# Substitutions in a nanobody designed against a gp53-like protein

The starting design was a 117-residue nanobody (VHH), modelled against a gp53-like domain-containing protein from Parasutterella excrementihominis. Every structure and change in binding described here was computed, not measured.

Target sequence, possibly a single domain: MWLFITRDNSTGFTVQWGELGYPNNASTDVHFPRSFSNTSYQVDVSFRKGSYANNTGCVLVWERFSNSVVRISGGAQSSFTGCSYIAVGFS

Starting nanobody: EVQLVESGGGLVQPGGSLRLSCVGSGRTLSTFSLGWYRQAPGQEPEFLARIEEDGTIHYADSVKGRFTISRDLAKSTVYLQMDYLKPEDTAVYYCNAVDVDYNINAWGQGTQVTVSS

The two are predicted to dock like this:
Amino acid sequence: MWLFITRDNSTGFTVQWGELGYPNNASTDVHFPRSFSNTSYQVDVSFRKGSYANNTGCVLVWERFSNSVVRISGGAQSSFTGCSYIAVGFS
Amino acid sequence: EVQLVESGGGLVQPGGSLRLSCVGSGRTLSTFSLGWYRQAPGQEPEFLARIEEDGTIHYADSVKGRFTISRDLAKSTVYLQMDYLKPEDTAVYYCNAVDVDYNINAWGQGTQVTVSS
């Protein structure tokens, strides 16, 4: 199970979350299972560590690409195996 | 409830084509967001394609131009046409169906695709 979603049907409040591989010196687009109504949704992203910790290149950023896609980008870092995201908004 | 069953996987040579099918049962798929994902051994899962309930289609950059998602709602089936297959496309392929109005997030069992000469 790699992606999750819940929605309050009375209000439209929607939470979508999941995991992906760490975008090592690269970008990855996360495609939500359900489009938000607009681009006003908020996203938080977090590292998921590998075998050893390393402080260098610890950058993880995100950018709204559309109402259904967020782009997640990472710096060069070999100590992370993945990252996770949570997106909240209305749909 | 919906149950999903993938089929159409197999062994194919580089440059070849396969069409995967995912048949849903228990409910019509007309209200579902339908997606395809894959996972190779030792790797994180990868998004490939999604067709939303209103027909809007999204692809991962890695497969744009080579893969095509489609659906036949009368047959309760979502398809993934895969062309110009490469060894890097070797993985287990999974379909996903989401309908938040009924709190459904279903996955199939997966079908193996192997691209090898």
């Amino acid at each position: 199970m790699w992606l999750f979603i819940t929605r309050d049907n009375s209000t439209g409040f929607t939470v979508q979350w999941g995991e992906l591989g760490y975008p090592n010196n690269a970008s990855t687009d996360v495609h939500f299972p359900r489009s938000f109504s607009n681009t006003s949704y908020q996203v938080d992203v977090s590292f998921r560590k590998g075998s050893y910790a390393n402080n260098t290149g610890c950058v993880l950023v995100w950018e709204r690409f559309s109402n259904s896609v967020v782009r997640i980008s990472g710096g060069a870092q070999s100590s992370f195996t993945g990252c996770s995201y949570i997106a909240v908004g209305f749909s | 409830e919906v149950q999903l069953v993938e089929s159409g996987g197999g062994l194919v040579q580089p440059g070849g084509s396969l069409r995967l099918s995912c048949v849903g049962s228990g409910r019509t798929l007309s209200t579902f967001s339908l997606g395809w994902y894959r996972q190779a051994p030792g790797q994180e899962p990868e998004f490939l394609a999604r067709i939303e309930e209103d027909g809007t289609i999204h692809y991962a950059d890695s497969v744009k131009g080579r893969f095509t998602i489609s659906r036949d709602l009368a047959k309760s089936t979502v398809y993934l046409q895969m062309d110009y297959l490469k060894p890097e496309d070797t993985a287990v392929y999974y379909c996903n169906a989401v309908d938040v109005d009924y709190n459904i997030n279903a996955w199939g069992q997966g079908t193996q695709v192997t691209v090898s000469s």

Numbering runs sequentially along each chain, without an antibody scheme.

The nanobody used its framework as well as its loops. Tyr37, Gln39, Pro45, Tyr94 and Trp107 gathered around the target's Trp2, while Phe47 lay against target His31 and Glu44 paired with target Arg48. CDR1 and CDR2 met the target's Pro33–Ser35 loop, and CDR3 ran along its Leu3–Asn9 stretch. This design was the first baseline, the best so far, on which each variant was built and against which it was judged.

## Variant 1

Once p.Ser33Ile/p.Arg50Met/p.Asp101Tyr was introduced, the nanobody became a far weaker binder in the prediction. Ser33 had hydrogen-bonded to the backbone of target Pro33, Arg50 had rested against that proline, and Asp101 had formed a salt bridge with target Arg7. Isoleucine lacks serine's hydroxyl and the other replacements lack charge, so several losses may have combined. The variant could not be placed reliably.

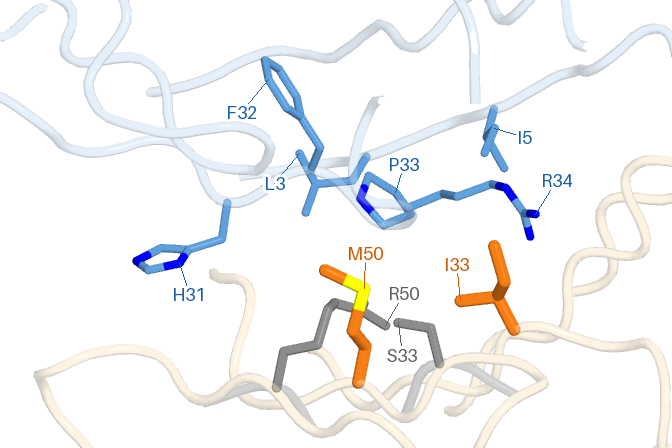
Binder p.Arg50Met and p.Ser33Ile are shown near target Leu3, Ile5 and His31–Arg34, with old side chains gray, new ones orange and target residues blue. Each close-up shows one of several predicted models, with close polar atoms joined by dashes; the text goes by what most predictions agree on, which may be fewer bonds.

## Variant 2

Against the baseline, p.Val100Asp/p.Asp101Glu lost heavily on predicted binding. Val100 in CDR3 had nestled against target Ile5, Arg7 and Arg34, and no dependable pose emerged after the change. Aspartate might seem suited to arginines, but it would also put a charge beside the greasy Ile5. Its effect could not be separated from that of lengthening Asp101.

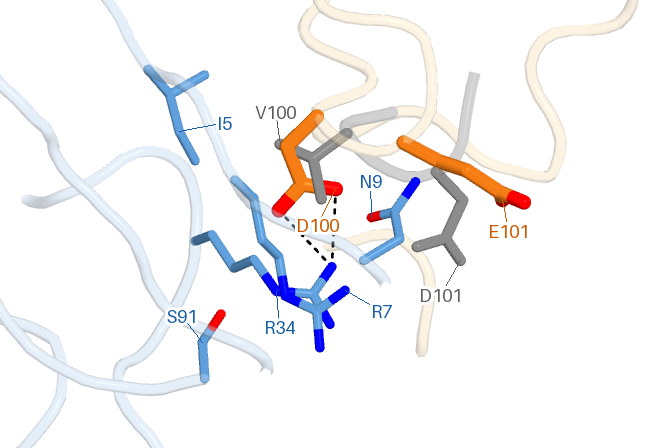
Binder p.Val100Asp and p.Asp101Glu are shown with target Ile5, Arg7, Asn9 and Arg34.

## Variant 3

In a word, the forecast for p.Asn103Ser was neutral. Neither side chain at this CDR3 position kept a lasting contact with the target, so exchanging one small polar residue for another probably mattered little. The baseline stayed.

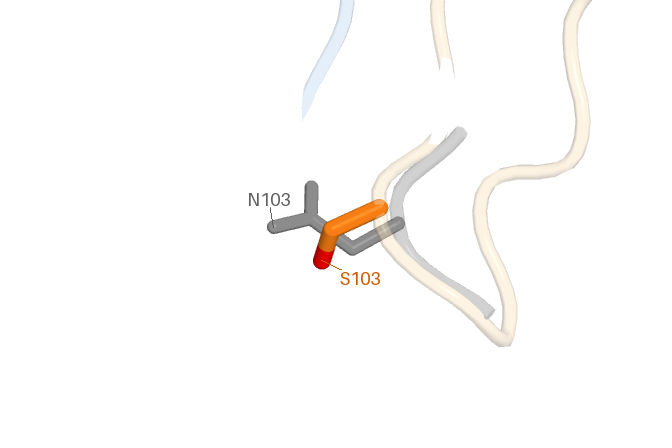
Binder p.Asn103Ser is shown with no target residue near enough to draw.

## Variant 4

With p.Tyr59Trp/p.Asp101Glu in place, the nanobody became a tighter predicted binder and the new baseline. Position 59 in CDR2 only grazed target His31, before and after. Glu101 kept the backbone hydrogen bond to target Asn9 but lost the salt bridge to Arg7. Val100 gained its own backbone bond to Asn9, while Val98 left target Pro33.

These mixed changes did not clearly explain the gain. Glutamate's acceptance here did suggest that Asp100 had been the problem in variant 2.

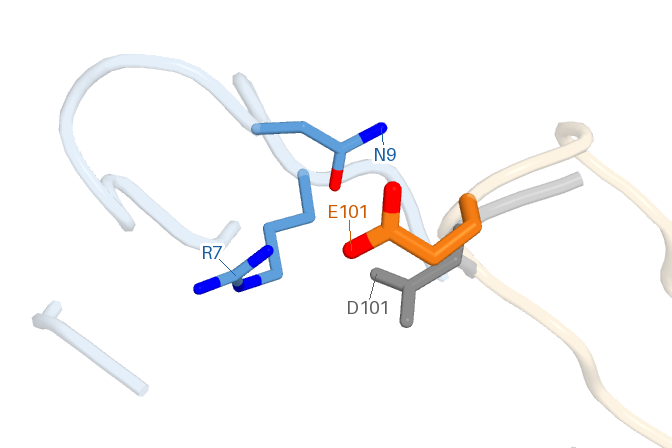
Binder p.Asp101Glu is shown with target Arg7 and Asn9.

## Variant 5

Set against the new baseline, p.Glu53Ser/p.Val100Pro lost on computed binding. Serine gave up the salt bridge from Glu53 in CDR2 to target Arg34. Pro100 preserved the packing on target Ile5, Arg7 and Arg34, but the backbone bond to Asn9 disappeared, consistent with proline having no amide hydrogen. Either loss could have outweighed Val98's return to target Pro33.

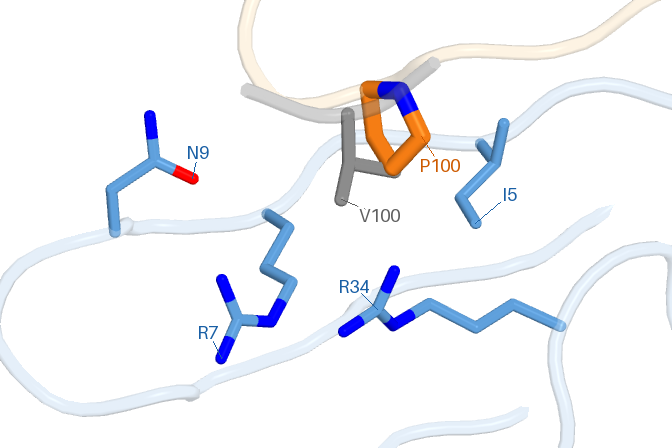
Binder p.Val100Pro is shown with target Ile5, Arg7, Asn9 and Arg34.

## Variant 6

One word summed up the prediction for p.Glu52Leu: better. This CDR2 position traded a hydrogen bond to target Ser35 for packing against Pro33, whose nonpolar ring plausibly suited leucine more than a carboxylate. Elsewhere, binder Glu44, His58 and Val98 gained contact with target Thr81, His31 and Pro33, respectively, although Val100 lost its bond to Asn9. Leu52 was carried forward.

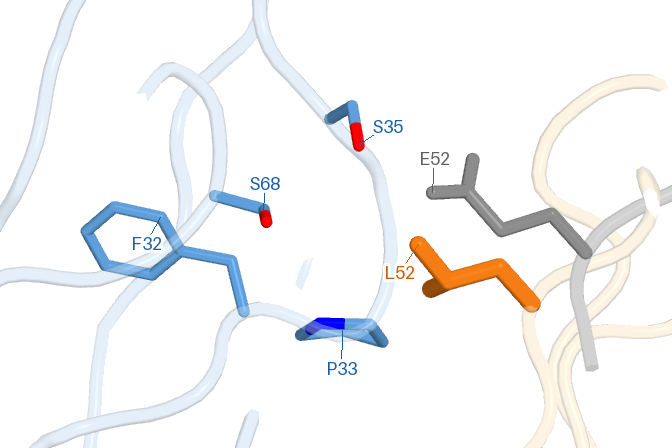
Binder p.Glu52Leu is shown with target Phe32, Pro33, Ser35 and Ser68.

## Variant 7

After p.Arg50His/p.Asn105Leu was introduced, the nanobody was expected to bind much more weakly. Histidine lacks the long stem that Arg50 could lay against target Pro33, and leucine's side chain cannot reproduce Asn105's hydrogen bond to the backbone of target Leu3. Both were plausible causes, but the pose was too uncertain to inspect.

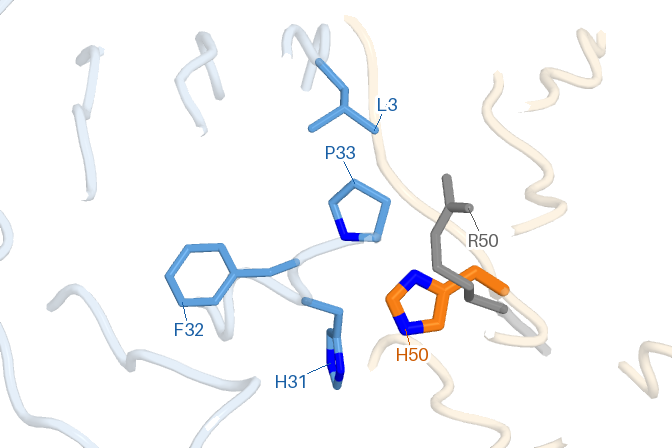
Binder p.Arg50His is shown with target Leu3, His31, Phe32 and Pro33.

## Variant 8

Compared with the baseline, p.Arg50Tyr/p.Leu52Ile/p.Val98Leu fell far behind on predicted binding. All the original side chains had touched target Pro33, and no trustworthy arrangement survived their replacement. Even conservative swaps alter branching and reach, so reshaping several neighbours together may have spoiled the fit.

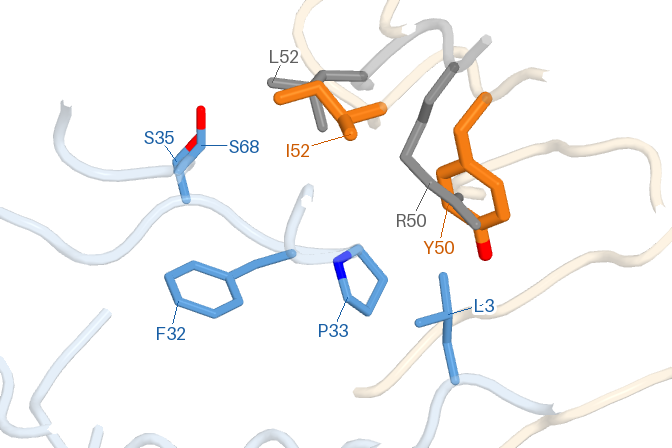
Binder p.Arg50Tyr and p.Leu52Ile are shown with target Leu3, Phe32, Pro33, Ser35 and Ser68.

## Variant 9

The computed verdict on p.His58Phe/p.Val98Leu was much worse. His58 in CDR2 had leaned on target His31 and hydrogen-bonded to Ser68, a bond phenylalanine's ring cannot make. Leu98 may also have crowded target Pro33. With no reliable pose, neither explanation could be confirmed.

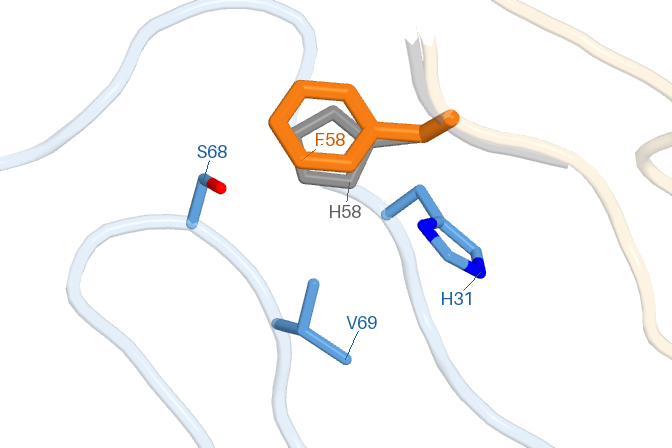
Binder p.His58Phe, overlaid on the earlier design's pose, is shown with target His31, Ser68 and Val69.

## Variant 10

Once p.Thr56Ser/p.Trp59Tyr/p.Asn103Ser was made, the nanobody became a tighter binder in the model, and this variant became the baseline. Positions 56 and 103 had no persistent target contact before or after, the restored Tyr59 merely brushed target His31, and His58 lost its bond to target Ser68. The contacts therefore did not explain the improvement. Of the substitutions from variant 4, only Glu101 remained.

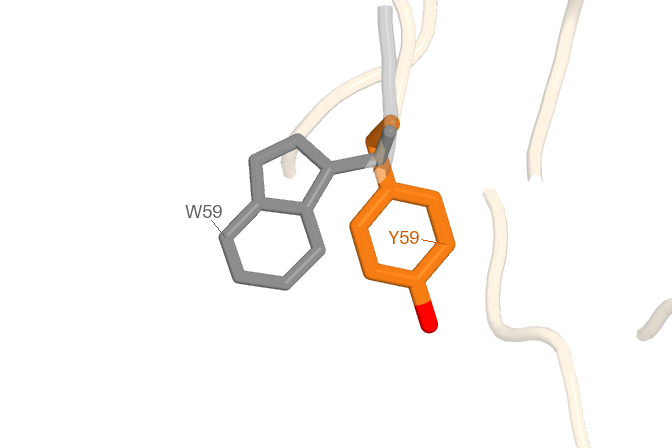
Binder p.Trp59Tyr is shown with no target residue close enough to include.

## Variant 11

Against that baseline, p.Leu52Met/p.Asn105Lys lost by a wide margin in predicted binding. Met52 lay against target Arg34 instead of Pro33. Lys105 packed on target Ile5 and bonded to its backbone, replacing the bond to Leu3, while Val100 lost touch with target Thr6. The new contacts apparently did not compensate for the old, though neither substitution could be blamed alone.

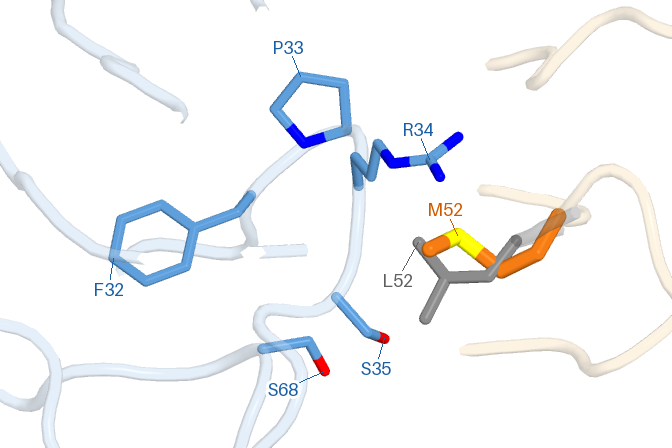
Binder p.Leu52Met is shown with target Phe32–Ser35 and Ser68.

## Variant 12

Put in a word, the prediction for p.Leu52Pro was worse. Proline scarcely reached target Pro33, although binder Ser33 now packed there. Together with variant 6, this suggested that position 52 needed nonpolar reach, though proline's backbone constraint may also have mattered.

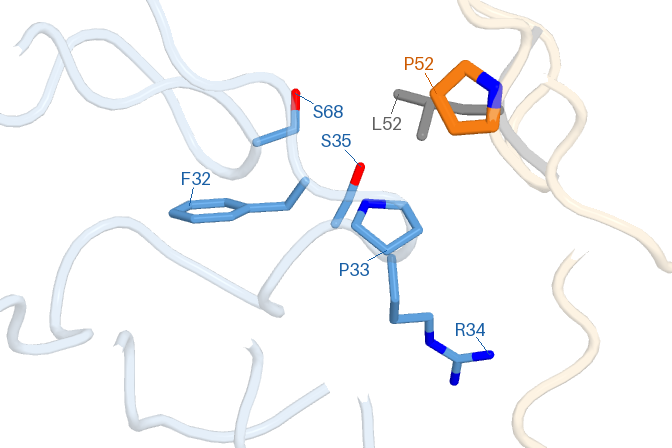
Binder p.Leu52Pro is shown with target Phe32–Ser35 and Ser68.

## Variant 13

With p.Leu52Arg/p.Glu53Pro/p.Asn96Asp introduced, the nanobody became a much weaker predicted binder. The substitutions replaced the leucine on target Pro33, removed the acid paired with target Arg34, and charged a CDR3 position that had only skimmed target Leu3. Arg52 might also have repelled Arg34, but the model gave no clear placement.

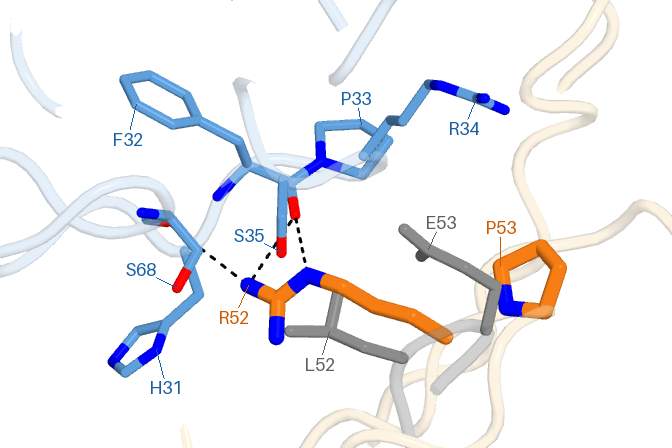
Binder p.Leu52Arg and p.Glu53Pro are shown with target His31–Ser35 and Ser68.

## Variant 14

Relative to the baseline, p.Tyr59Ser/p.Val98Tyr lost badly on computed binding and yielded no credible pose. Tyr59 had had little contact with target His31, whereas Val98 had sat directly against target Pro33. Excess bulk at position 98 would fit variants 8 and 9 too, although losing the aromatic ring at 59 could have contributed.

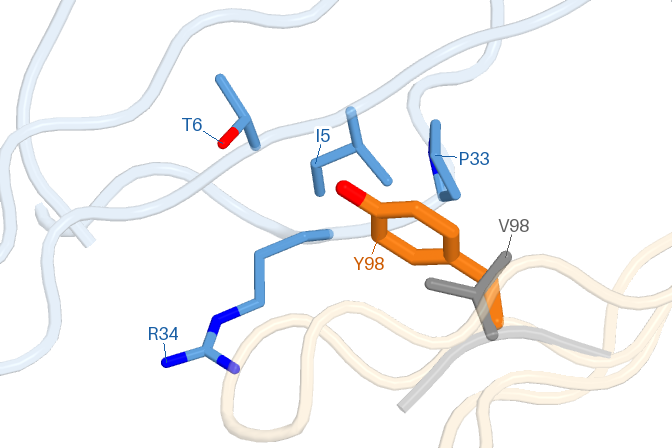
Binder p.Val98Tyr, overlaid on the earlier design's pose, is shown with target Ile5, Thr6, Pro33 and Arg34.

## Variant 15

In brief, p.Arg50Thr/p.Leu52Arg/p.Val100Ala was predicted to be far worse. It replaced Arg50 and Leu52 beside target Pro33 and trimmed Val100, which had contacted target Ile5, Thr6, Arg7 and Arg34. Packing was probably lost at both patches, though the resulting pose was unreliable.

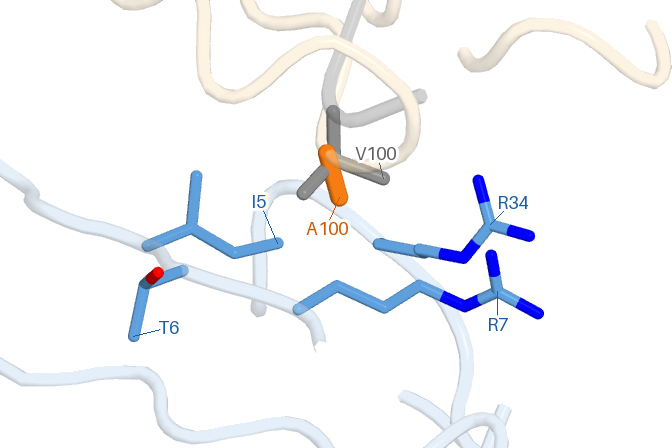
Binder p.Val100Ala is shown with target Ile5, Thr6, Arg7 and Arg34.

## Variant 16

Once p.Asn96Phe was introduced, modelled binding became far weaker. Asn96 had made only glancing contact with target Leu3, yet this substitution alone left the nanobody without a convincing placement. Light contact evidently did not guarantee spare room: the ring may have clashed or disturbed the base of CDR3.

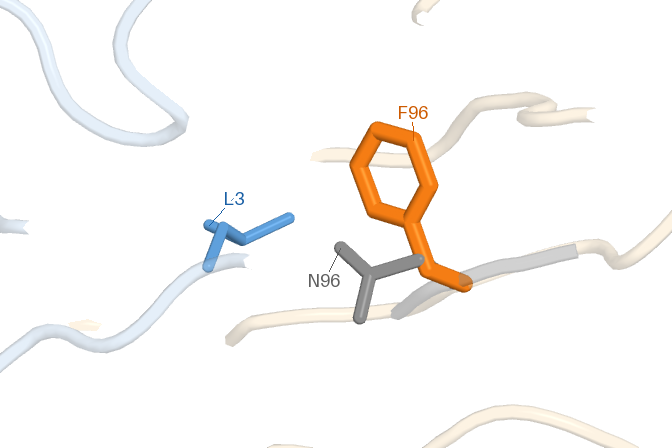
Binder p.Asn96Phe, overlaid on the earlier design's pose, is shown with target Leu3.

## Variant 17

Against the baseline, p.Arg50Ser/p.Leu52Ile/p.Asn96Asp lost heavily on expected binding. Shortening Arg50 and rebranching Leu52 may have loosened the packing on target Pro33, while Asp96 would have placed a charge near the nonpolar target Leu3. No pose was firm enough to distinguish these possibilities.

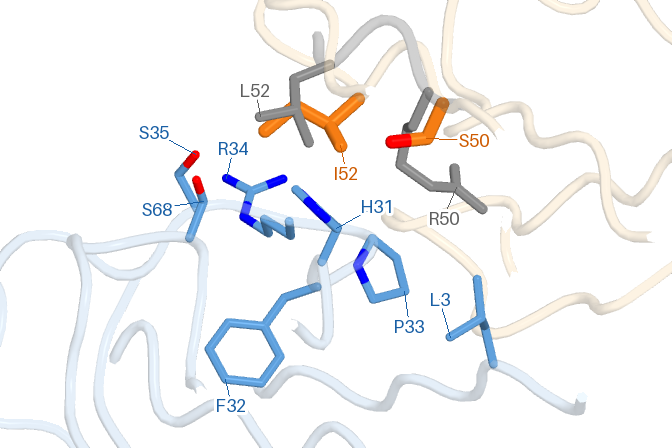
Binder p.Leu52Ile and p.Arg50Ser are shown with target Leu3, His31–Ser35 and Ser68.

## The resulting design

The best design overall was variant 10, which differed from the start by p.Glu52Leu/p.Thr56Ser/p.Asp101Glu/p.Asn103Ser. It was predicted to bind far better than the start, with moderate confidence in the interface. In its model, Glu101 formed salt bridges with both Arg7 and Arg34 of the target.

Final sequence: EVQLVESGGGLVQPGGSLRLSCVGSGRTLSTFSLGWYRQAPGQEPEFLARILEDGSIHYADSVKGRFTISRDLAKSTVYLQMDYLKPEDTAVYYCNAVDVEYSINAWGQGTQVTVSS

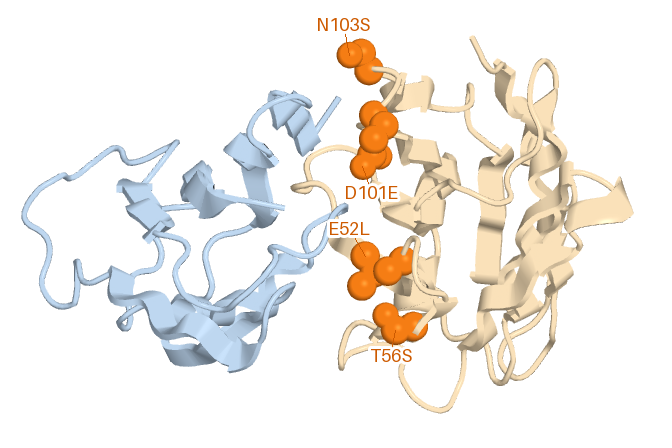
The whole final complex is shown with the target pale blue, the binder pale orange and side chains that differ from the start as orange spheres.

## What this target wants from a binder

The predictions favored close packing around target Pro33 by binder Arg50, Leu52 and Val98, with Ser33 bonding to its backbone. Leucine at 52 had the clearest support, beating glutamate and proline in single substitutions. The best model also placed acids at 53 and 101 against the target's arginines, a compact nonpolar Val100 against target Ile5, and Asn105 at the backbone of target Leu3. The largely aromatic framework patch around target Trp2 persisted but was never varied.

The predictions disfavored bulk at binder position 96 and proline at 52. Replacing Arg50, Glu53, Val100 or Asn105, or enlarging Val98, also always accompanied a predicted loss, but only alongside other substitutions, so those cautions were less certain. Serine was tolerated at 56 and 103, away from steady contact with the target.